# Mutating a minibinder against a Porphyromonas structural protein

The target was a structural protein from Porphyromonas, or possibly one domain of it.

Target sequence: MSTPRGIRNNNPGNLRVSHANNWRGKLTGSAKKDKAFEEFETLHYGYRALLILLRTYITRYNLRTLRQVLTRYAPPNENNTESYITSAYKLSGIPLGQYLNVNDKETLCKLAHAISHVENGVYVGTMNDVYTAWEMI

Starting 65-residue minibinder: DESGLNPEFSAAFDRAVAEYMARARAAGYKDLEKYALDVKAEAFPGPDGTIFRFEFRLTPIPPEQ

Co-folded model of the target and the binder:
Amino acid sequence: MSTPRGIRNNNPGNLRVSHANNWRGKLTGSAKKDKAFEEFETLHYGYRALLILLRTYITRYNLRTLRQVLTRYAPPNENNTESYITSAYKLSGIPLGQYLNVNDKETLCKLAHAISHVENGVYVGTMNDVYTAWEMI
Amino acid sequence: DESGLNPEFSAAFDRAVAEYMARARAAGYKDLEKYALDVKAEAFPGPDGTIFRFEFRLTPIPPEQ
């Protein structure tokens, strides 16, 4: 099947499994089939996790620009970080010099949606799906 | 706790940032929410796995326009 992993997993950001996170709506036990990446019951839970992660980068680590956030999100040891930043910029329309605000729903949802495209090759869900996930935070 | 990404990078980054921020606070930085963290990160192969190098700088965020 050619369905991207993040789409199959309801995990638009391709978040990896971690024992440190108990994401709401993640599959566990016998329901879980992907050993490396999280799987969510619904797309909205997957976007919720991604949005919370982005907000954590801003509040916990003071990462306040697209470059800063994506250097942490798509680090050089596994990614072409510069290409990732360029793609996310083109997809989201977020100016490279814009400082991100943890409460800016529109901007952070656009960033999450752009990340889904970089990770999966297509946008996963609609912007309304991302907005719904934001309201679940 | 960046758990969804590379565990080695996440652990190294989190430790480095925490150490840097602790030094910044000890040096008298206040109201850290008014600063952005500039990050340069590089990864190199090493004898016991990947070596990460970080450079950090706190840059004041301009006042709202």
């Amino acid at each position: 099947m050619s369905t991207p992993r993040g789409i199959r997993n309801n995990n638009p950001g391709n978040l990896r499994v971690s024992h440190a996170n108990n994401w709401r709506g993640k599959l566990t036990g016998s329901a879980k089939k992907d050993k490396a990446f999280e799987e969510f019951e619904t797309l909205h839970y997957g976007y919720r996790a991604l949005l919370i992660l982005l907000r954590t980068y801003i509040t916990r680590y003071n990462l306040r620009t697209l470059r800063q956030v994506l250097t942490r999100y798509a680090p050089p040891n596994e990614n072409n970080t510069e290409s990732y930043i360029t793609s996310a910029y083109k997809l989201s329309g977020i100016p490279l010099g814009q400082y991100l605000n943890v409460n800016d729903k529109e901007t952070l949802c656009k960033l999450a949606h752009a990340i889904s495209h970089v990770e999966n090759g297509v946008y996963v869900g609609t912007m309304n799906d991302v907005y719904t996930a934001w309201e679940m935070i | 706790d960046e758990s969804g990404l590379n565990p080695e990078f996440s652990a190294a980054f989190d430790r480095a940032v925490a150490e840097y921020m602790a030094r910044a606070r000890a040096a008298g930085y206040k109201d850290l929410e008014k600063y952005a963290l500039d990050v340069k990160a590089e990864a190199f192969p090493g004898p016991d796995g990947t070596i990460f190098r970080f450079e950090f700088r706190l840059t004041p965020i301009p006042p709202e326009q």

All the structures and outcomes here were computed, and none was measured.

The site centred on the target stretch from Tyr61 to Pro76, together with Arg16 and Tyr99. In the starting design, which served as the first lead, the binder's first helix lay against target Tyr61, Arg72 and Pro75. Its first strand ran past target Asn62, Arg64, Gln68 and Pro76, and its N-terminal loop reached target Arg16 and Tyr73.

## V39E and E42S

Versus the current lead, the V39E/E42S variant was predicted to be a far weaker binder. Binder Val39 had only grazed target Leu63 and Thr71, as binder Glu42 had target Pro76. The variant gave no reliable bound structure. A carboxylate beside the target's leucine may have been costly, but neither mutation was tested alone.

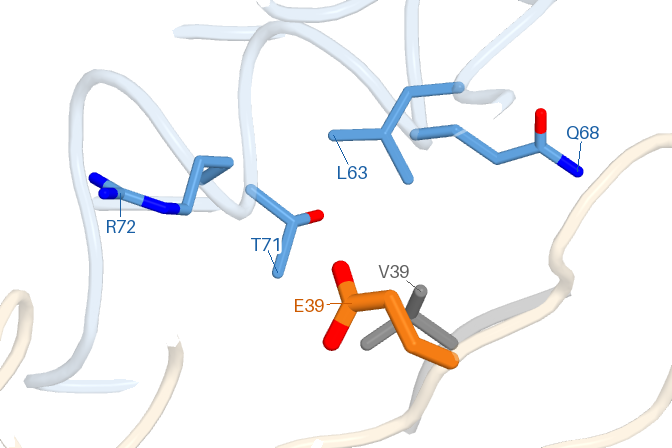
V39E near target Leu63, Gln68, Thr71 and Arg72, with the old side chain in gray, the new one in orange and target residues in blue. Here and below, any dashes link polar atoms that lie close in one sampled model; the description keeps to bonds found in a majority of the models.

## S3N

Basically, S3N left predicted binding where it was. Serine and asparagine both just brushed target Ser18 and Asn21 from the binder's N-terminal loop. Some contacts dropped out elsewhere, including the salt bridge from binder Asp14 to target Arg72, at no evident cost. The current lead kept Ser3.

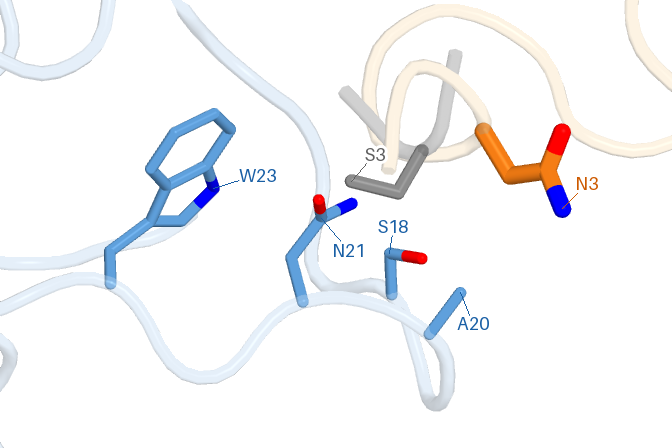
S3N beside target Ser18, Ala20, Asn21 and Trp23.

## A36L

Modelled binding for A36L was much weaker than for the current lead. Ala36, on the binder's first strand, had nestled against target Arg64 and Tyr99. The leucine variant could not be placed with confidence, perhaps because that space was too tight for it.

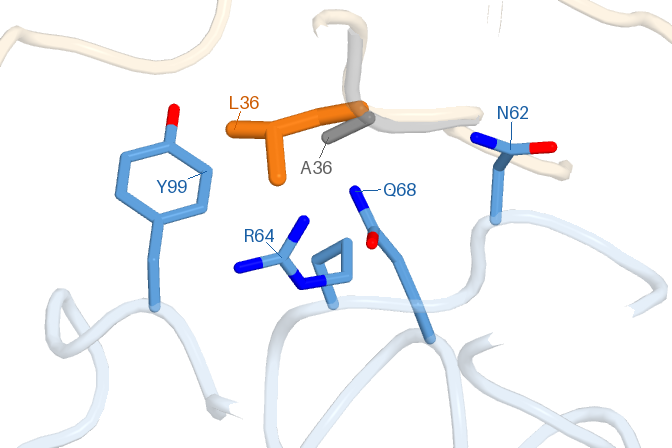
A36L overlaid on the earlier pose, with target Asn62, Arg64, Gln68 and Tyr99.

## S3Q and D14M

S3Q with D14M was predicted to reduce affinity sharply compared with the current lead. Binder Ser3 had hardly met the target, whereas Asp14, on the binder's helix, had hydrogen-bonded to target Tyr61 and formed a salt bridge with target Arg72. Methionine cannot stand in for that carboxylate, which made D14M the likelier culprit, though there was no dependable complex or single mutant to confirm it.

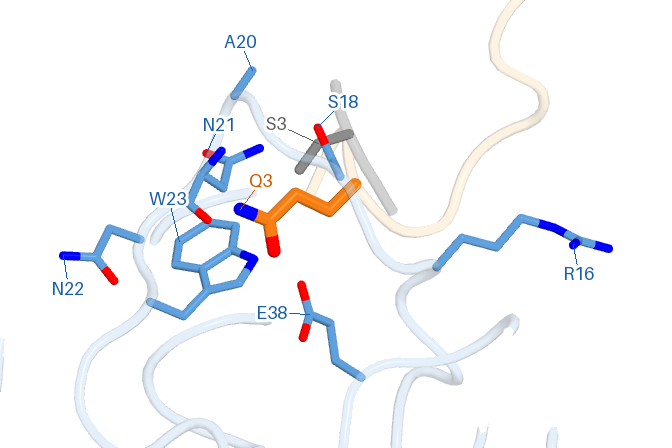
S3Q overlaid on the earlier pose, near target Arg16, Ser18 and Asn21.

## G4T

G4T badly impaired predicted binding. The backbone of binder Gly4 had hydrogen-bonded to that of target Arg16, and the variant found no convincing position on the target. Glycine allows loop shapes that β-branched threonine resists, which could explain the loss.

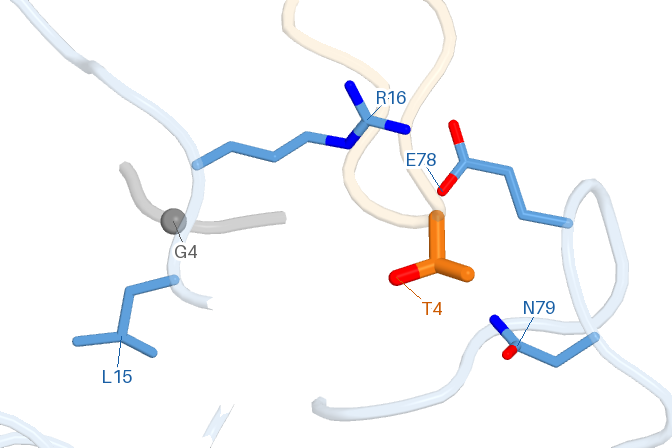
G4T overlaid on the earlier pose, with target Leu15, Arg16, Glu78 and Asn79.

## L5V and Y35M

The computed effect of L5V with Y35M, judged against the current lead, was a large reduction in binding. Binder Leu5 had rested on target Tyr73, and binder Tyr35 had bonded to target Asn62 through its backbone. With the new complex uncertain, either valine's shorter reach or a disturbed strand could have been responsible.

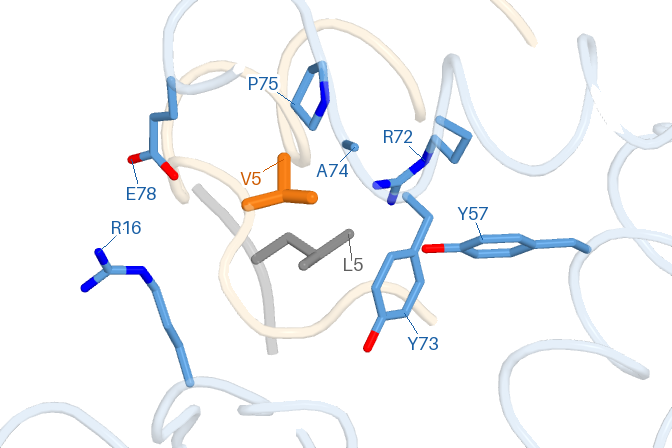
L5V overlaid on the earlier pose, near target Arg16, Tyr57, Arg72 and Tyr73.

## A36P

Next to the current lead, A36P was modelled as much the weaker binder. No trustworthy arrangement replaced alanine's fit against target Arg64 and Tyr99. Proline suits strands poorly and may have distorted the flanking binder residues, Tyr35 and Leu37, whose backbones had held target Asn62.

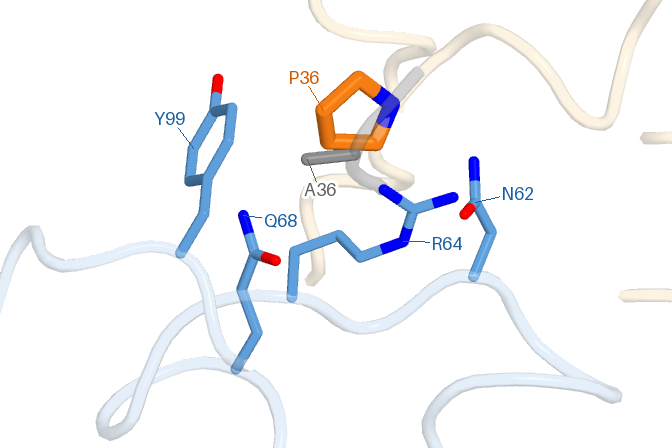
A36P with target Asn62, Arg64, Gln68 and Tyr99.

## E33Q

E33Q pushed predicted binding steeply downward. Glu33, in a binder loop, had hydrogen-bonded to target Arg64 through its backbone, which glutamine could also have done. The variant's placement was nevertheless unresolved, and the contacts did not explain why.

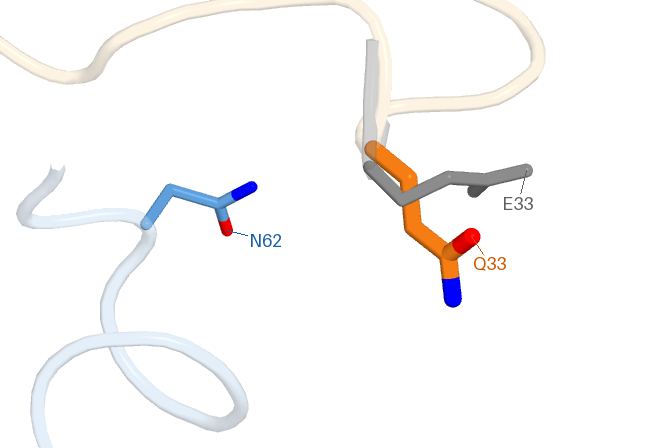
E33Q overlaid on the earlier pose, beside target Asn62.

## M21V

Computed binding strength for M21V fell far below that of the current lead. Met21 had reached from the binder's helix to target Asn62, and the variant yielded no clear binding mode. Valine is shorter and less comfortable in helices, and either property might have mattered.

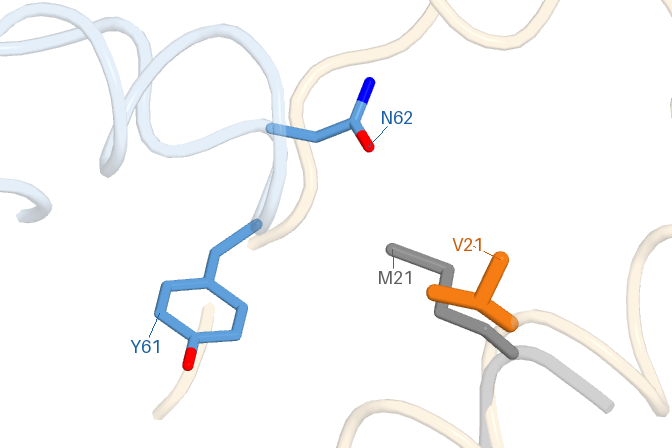
M21V overlaid on the earlier pose, with target Tyr61 and Asn62.

## F9L

F9L was predicted to cost much of the current lead's affinity. Phe9, on the binder's helix, had lain against target Arg72 and Pro75, while the leucine variant could not be positioned reliably. Arginine and proline both pair well with aromatic faces, so the ring was probably important.

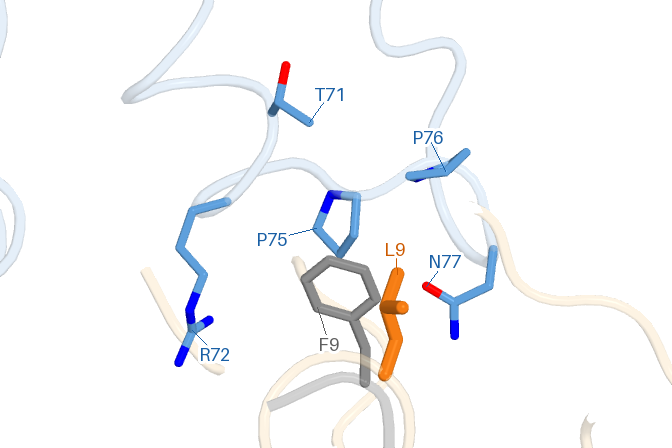
F9L overlaid on the earlier pose, near target Thr71, Arg72, Pro75 and Pro76.

## F9L and E42D

F9L with E42D severely impaired modelled binding. The ring facing target Arg72 and Pro75 was gone again, and no credible complex emerged. Shortening binder Glu42, at the fringe of target Pro76, brought no visible rescue.

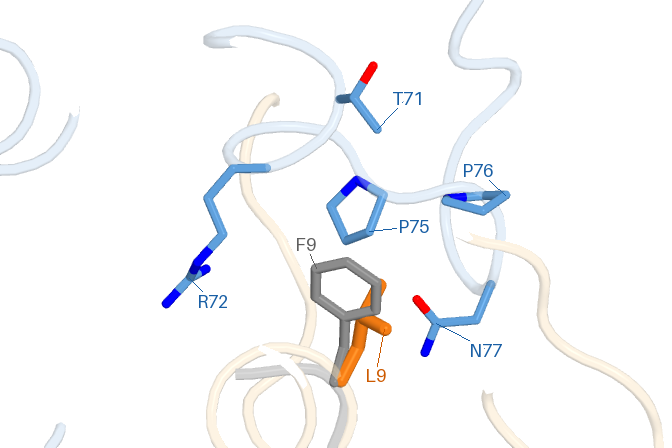
F9L from the double variant overlaid on the earlier pose, near target Arg72, Pro75 and Pro76.

## A36Q

Against the current lead, the predicted effect of A36Q was a large drop in binding. Like leucine and proline, glutamine left the bound geometry in doubt. Together, these variants suggested that the spot against target Arg64 and Tyr99 needed a small residue with an ordinary backbone.

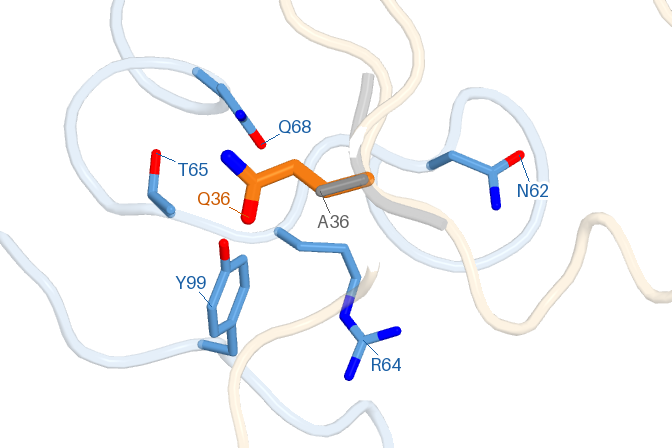
A36Q overlaid on the earlier pose, near target Asn62, Arg64, Gln68 and Tyr99.

## F9Y

Versus the current lead, still the starting design, F9Y was predicted to be a far stronger binder. Binder Tyr9 kept the ring against target Arg72 and Pro75, extended the packing to Pro76 and hydrogen-bonded to the backbone of target Thr71. The added hydroxyl plausibly anchored a ring that already fitted.

Elsewhere, binder Val39 settled against target Thr71, while binder Asn6 let go of target Glu78 and binder Phe13 left target Tyr61. This variant became the current lead.

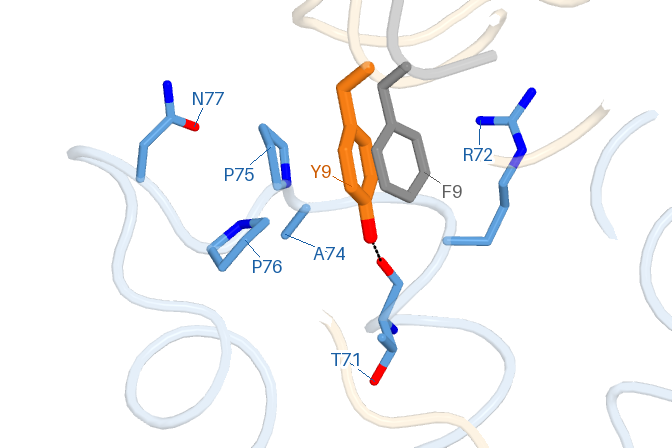
F9Y with target Thr71, Arg72, Pro75 and Pro76.

## P60Q

P60Q moved predicted binding essentially nowhere. Pro60, on the binder's second strand, had only skimmed target Tyr99, and glutamine made no lasting contact, so little seemed to be at stake. The mutation was not carried forward.

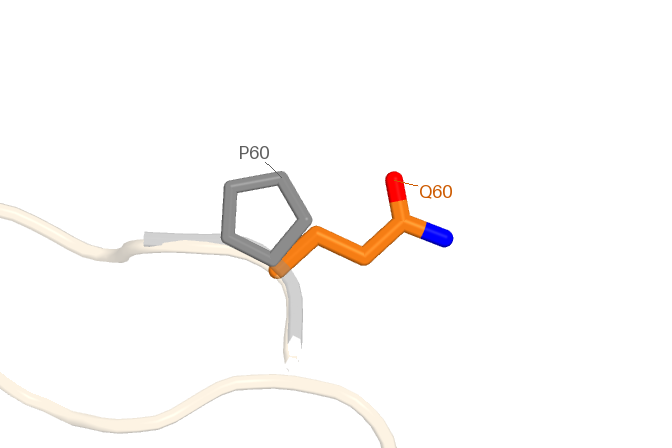
P60Q, with no target residue close enough to be drawn.

## A41L and E42A

Modelled binding for A41L with E42A was weaker than for the current lead. Binder Leu41 sat against target Pro76 as alanine had, while Ala42 gave up glutamate's faint contact with that proline. These small differences did not explain the decline or single out either mutation, and both were dropped.

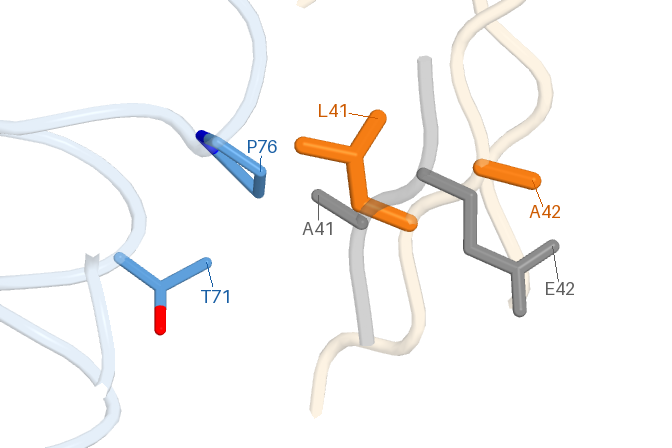
A41L and E42A beside target Thr71 and Pro76.

## D38N

D38N was predicted to roughly preserve the current lead's affinity. Either residue hydrogen-bonded from the binder's strand to target Gln68, suggesting that the charge was dispensable. Binder Ala36 lost its packing against target Tyr99 without apparent penalty. The current lead kept Asp38.

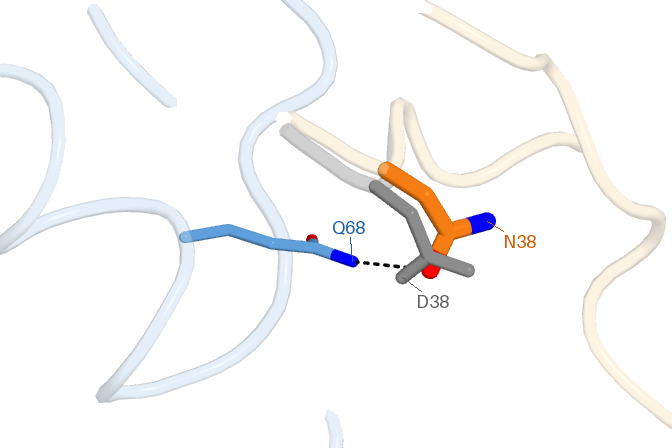
D38N beside target Gln68.

## L5E and V17F

L5E with V17F greatly improved predicted binding. In the current lead, binder Leu5 had made a backbone hydrogen bond to target Arg16. Glu5 instead lay against target Leu53, hydrogen-bonded to Tyr57 and formed a salt bridge with Arg72, a setting that suited both its aliphatic stem and its charged tip.

On the binder's helix, Phe17 met target Tyr61 as valine had, but offered a broader, aromatic surface. Binder Phe13 regained target Tyr61 and lost Leu63, binder Glu2 reached target Phe37, and binder Glu33 lost its bond to target Arg64. Neither mutation could be credited separately, and both went into the new lead.

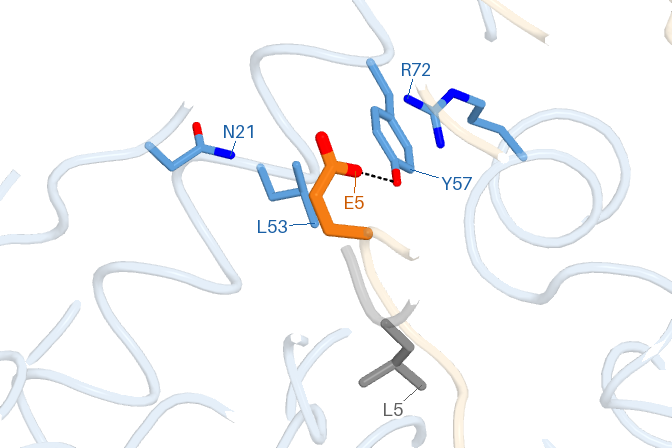
L5E with the old binder overlaid on the new pose, near target Asn21, Leu53, Tyr57 and Arg72.

## E2A and L37N

The computed effect of E2A with L37N, judged against the current lead, was about neutral. Binder Ala2 lost glutamate's contact with target Phe37. Binder Asn37 kept the backbone pairing with target Asn62, but traded leucine's packing on Asn62 and Leu63, and its bond to Gln68, for a hydrogen bond to the backbone of target Tyr61. Binder Glu33 also took over from Leu32 in bonding to target Asn62. Gains and losses may have cancelled, and neither mutation was kept.

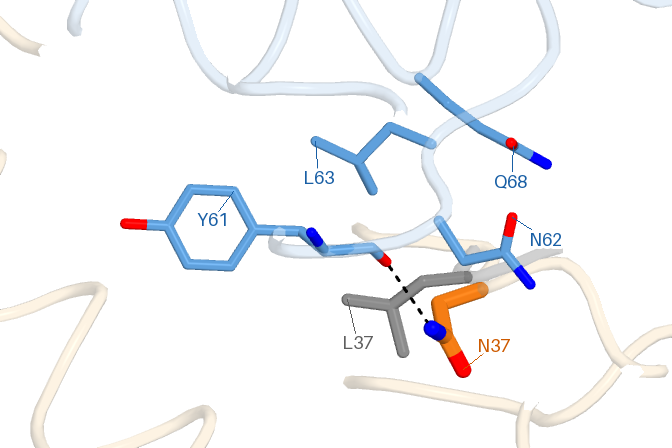
L37N with target Tyr61, Asn62, Leu63 and Gln68.

## The final design and what this target wants

The best design carried L5E, F9Y and V17F. It was predicted to bind far better than the start, with a confidently modelled interface.

Final sequence: DESGENPEYSAAFDRAFAEYMARARAAGYKDLEKYALDVKAEAFPGPDGTIFRFEFRLTPIPPEQ

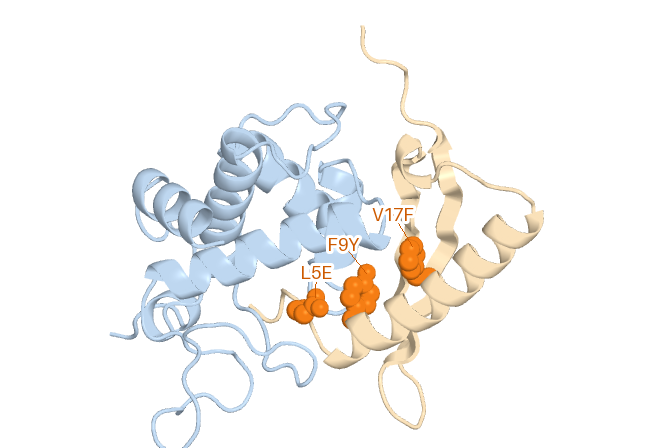
The whole final complex, with the target in pale blue, the binder in pale orange and the side chains changed by L5E, F9Y and V17F as orange spheres.

The predictions favored aromatic and polar side chains around target Arg72 and Tyr61. The clearest case was binder Tyr9, whose ring and hydroxyl served far better than phenylalanine, while leucine fared far worse. Binder Phe13 and Phe17 covered target Tyr61, binder Asp14 hydrogen-bonded to it, and binder Ser10 and Glu5 engaged target Arg72. The acid at position 5 and the ring at 17 were supported only as a pair.

Along the binder's strand, the predictions favored a small Ala36 against target Arg64 and Tyr99, backbone hydrogen bonds to target Asn62, and aspartate or asparagine at position 38 for target Gln68. They also favored keeping binder Gly4, whose backbone ended up paired with target Tyr73.

The mutations to avoid were bulk or proline at binder position 36, along with G4T, F9L, M21V and E33Q, all tested on the starting design. The pairs containing V39E, D14M, L5V or A41L also lowered predicted binding. Polar swaps at the rim, S3N and P60Q, offered no predicted gain.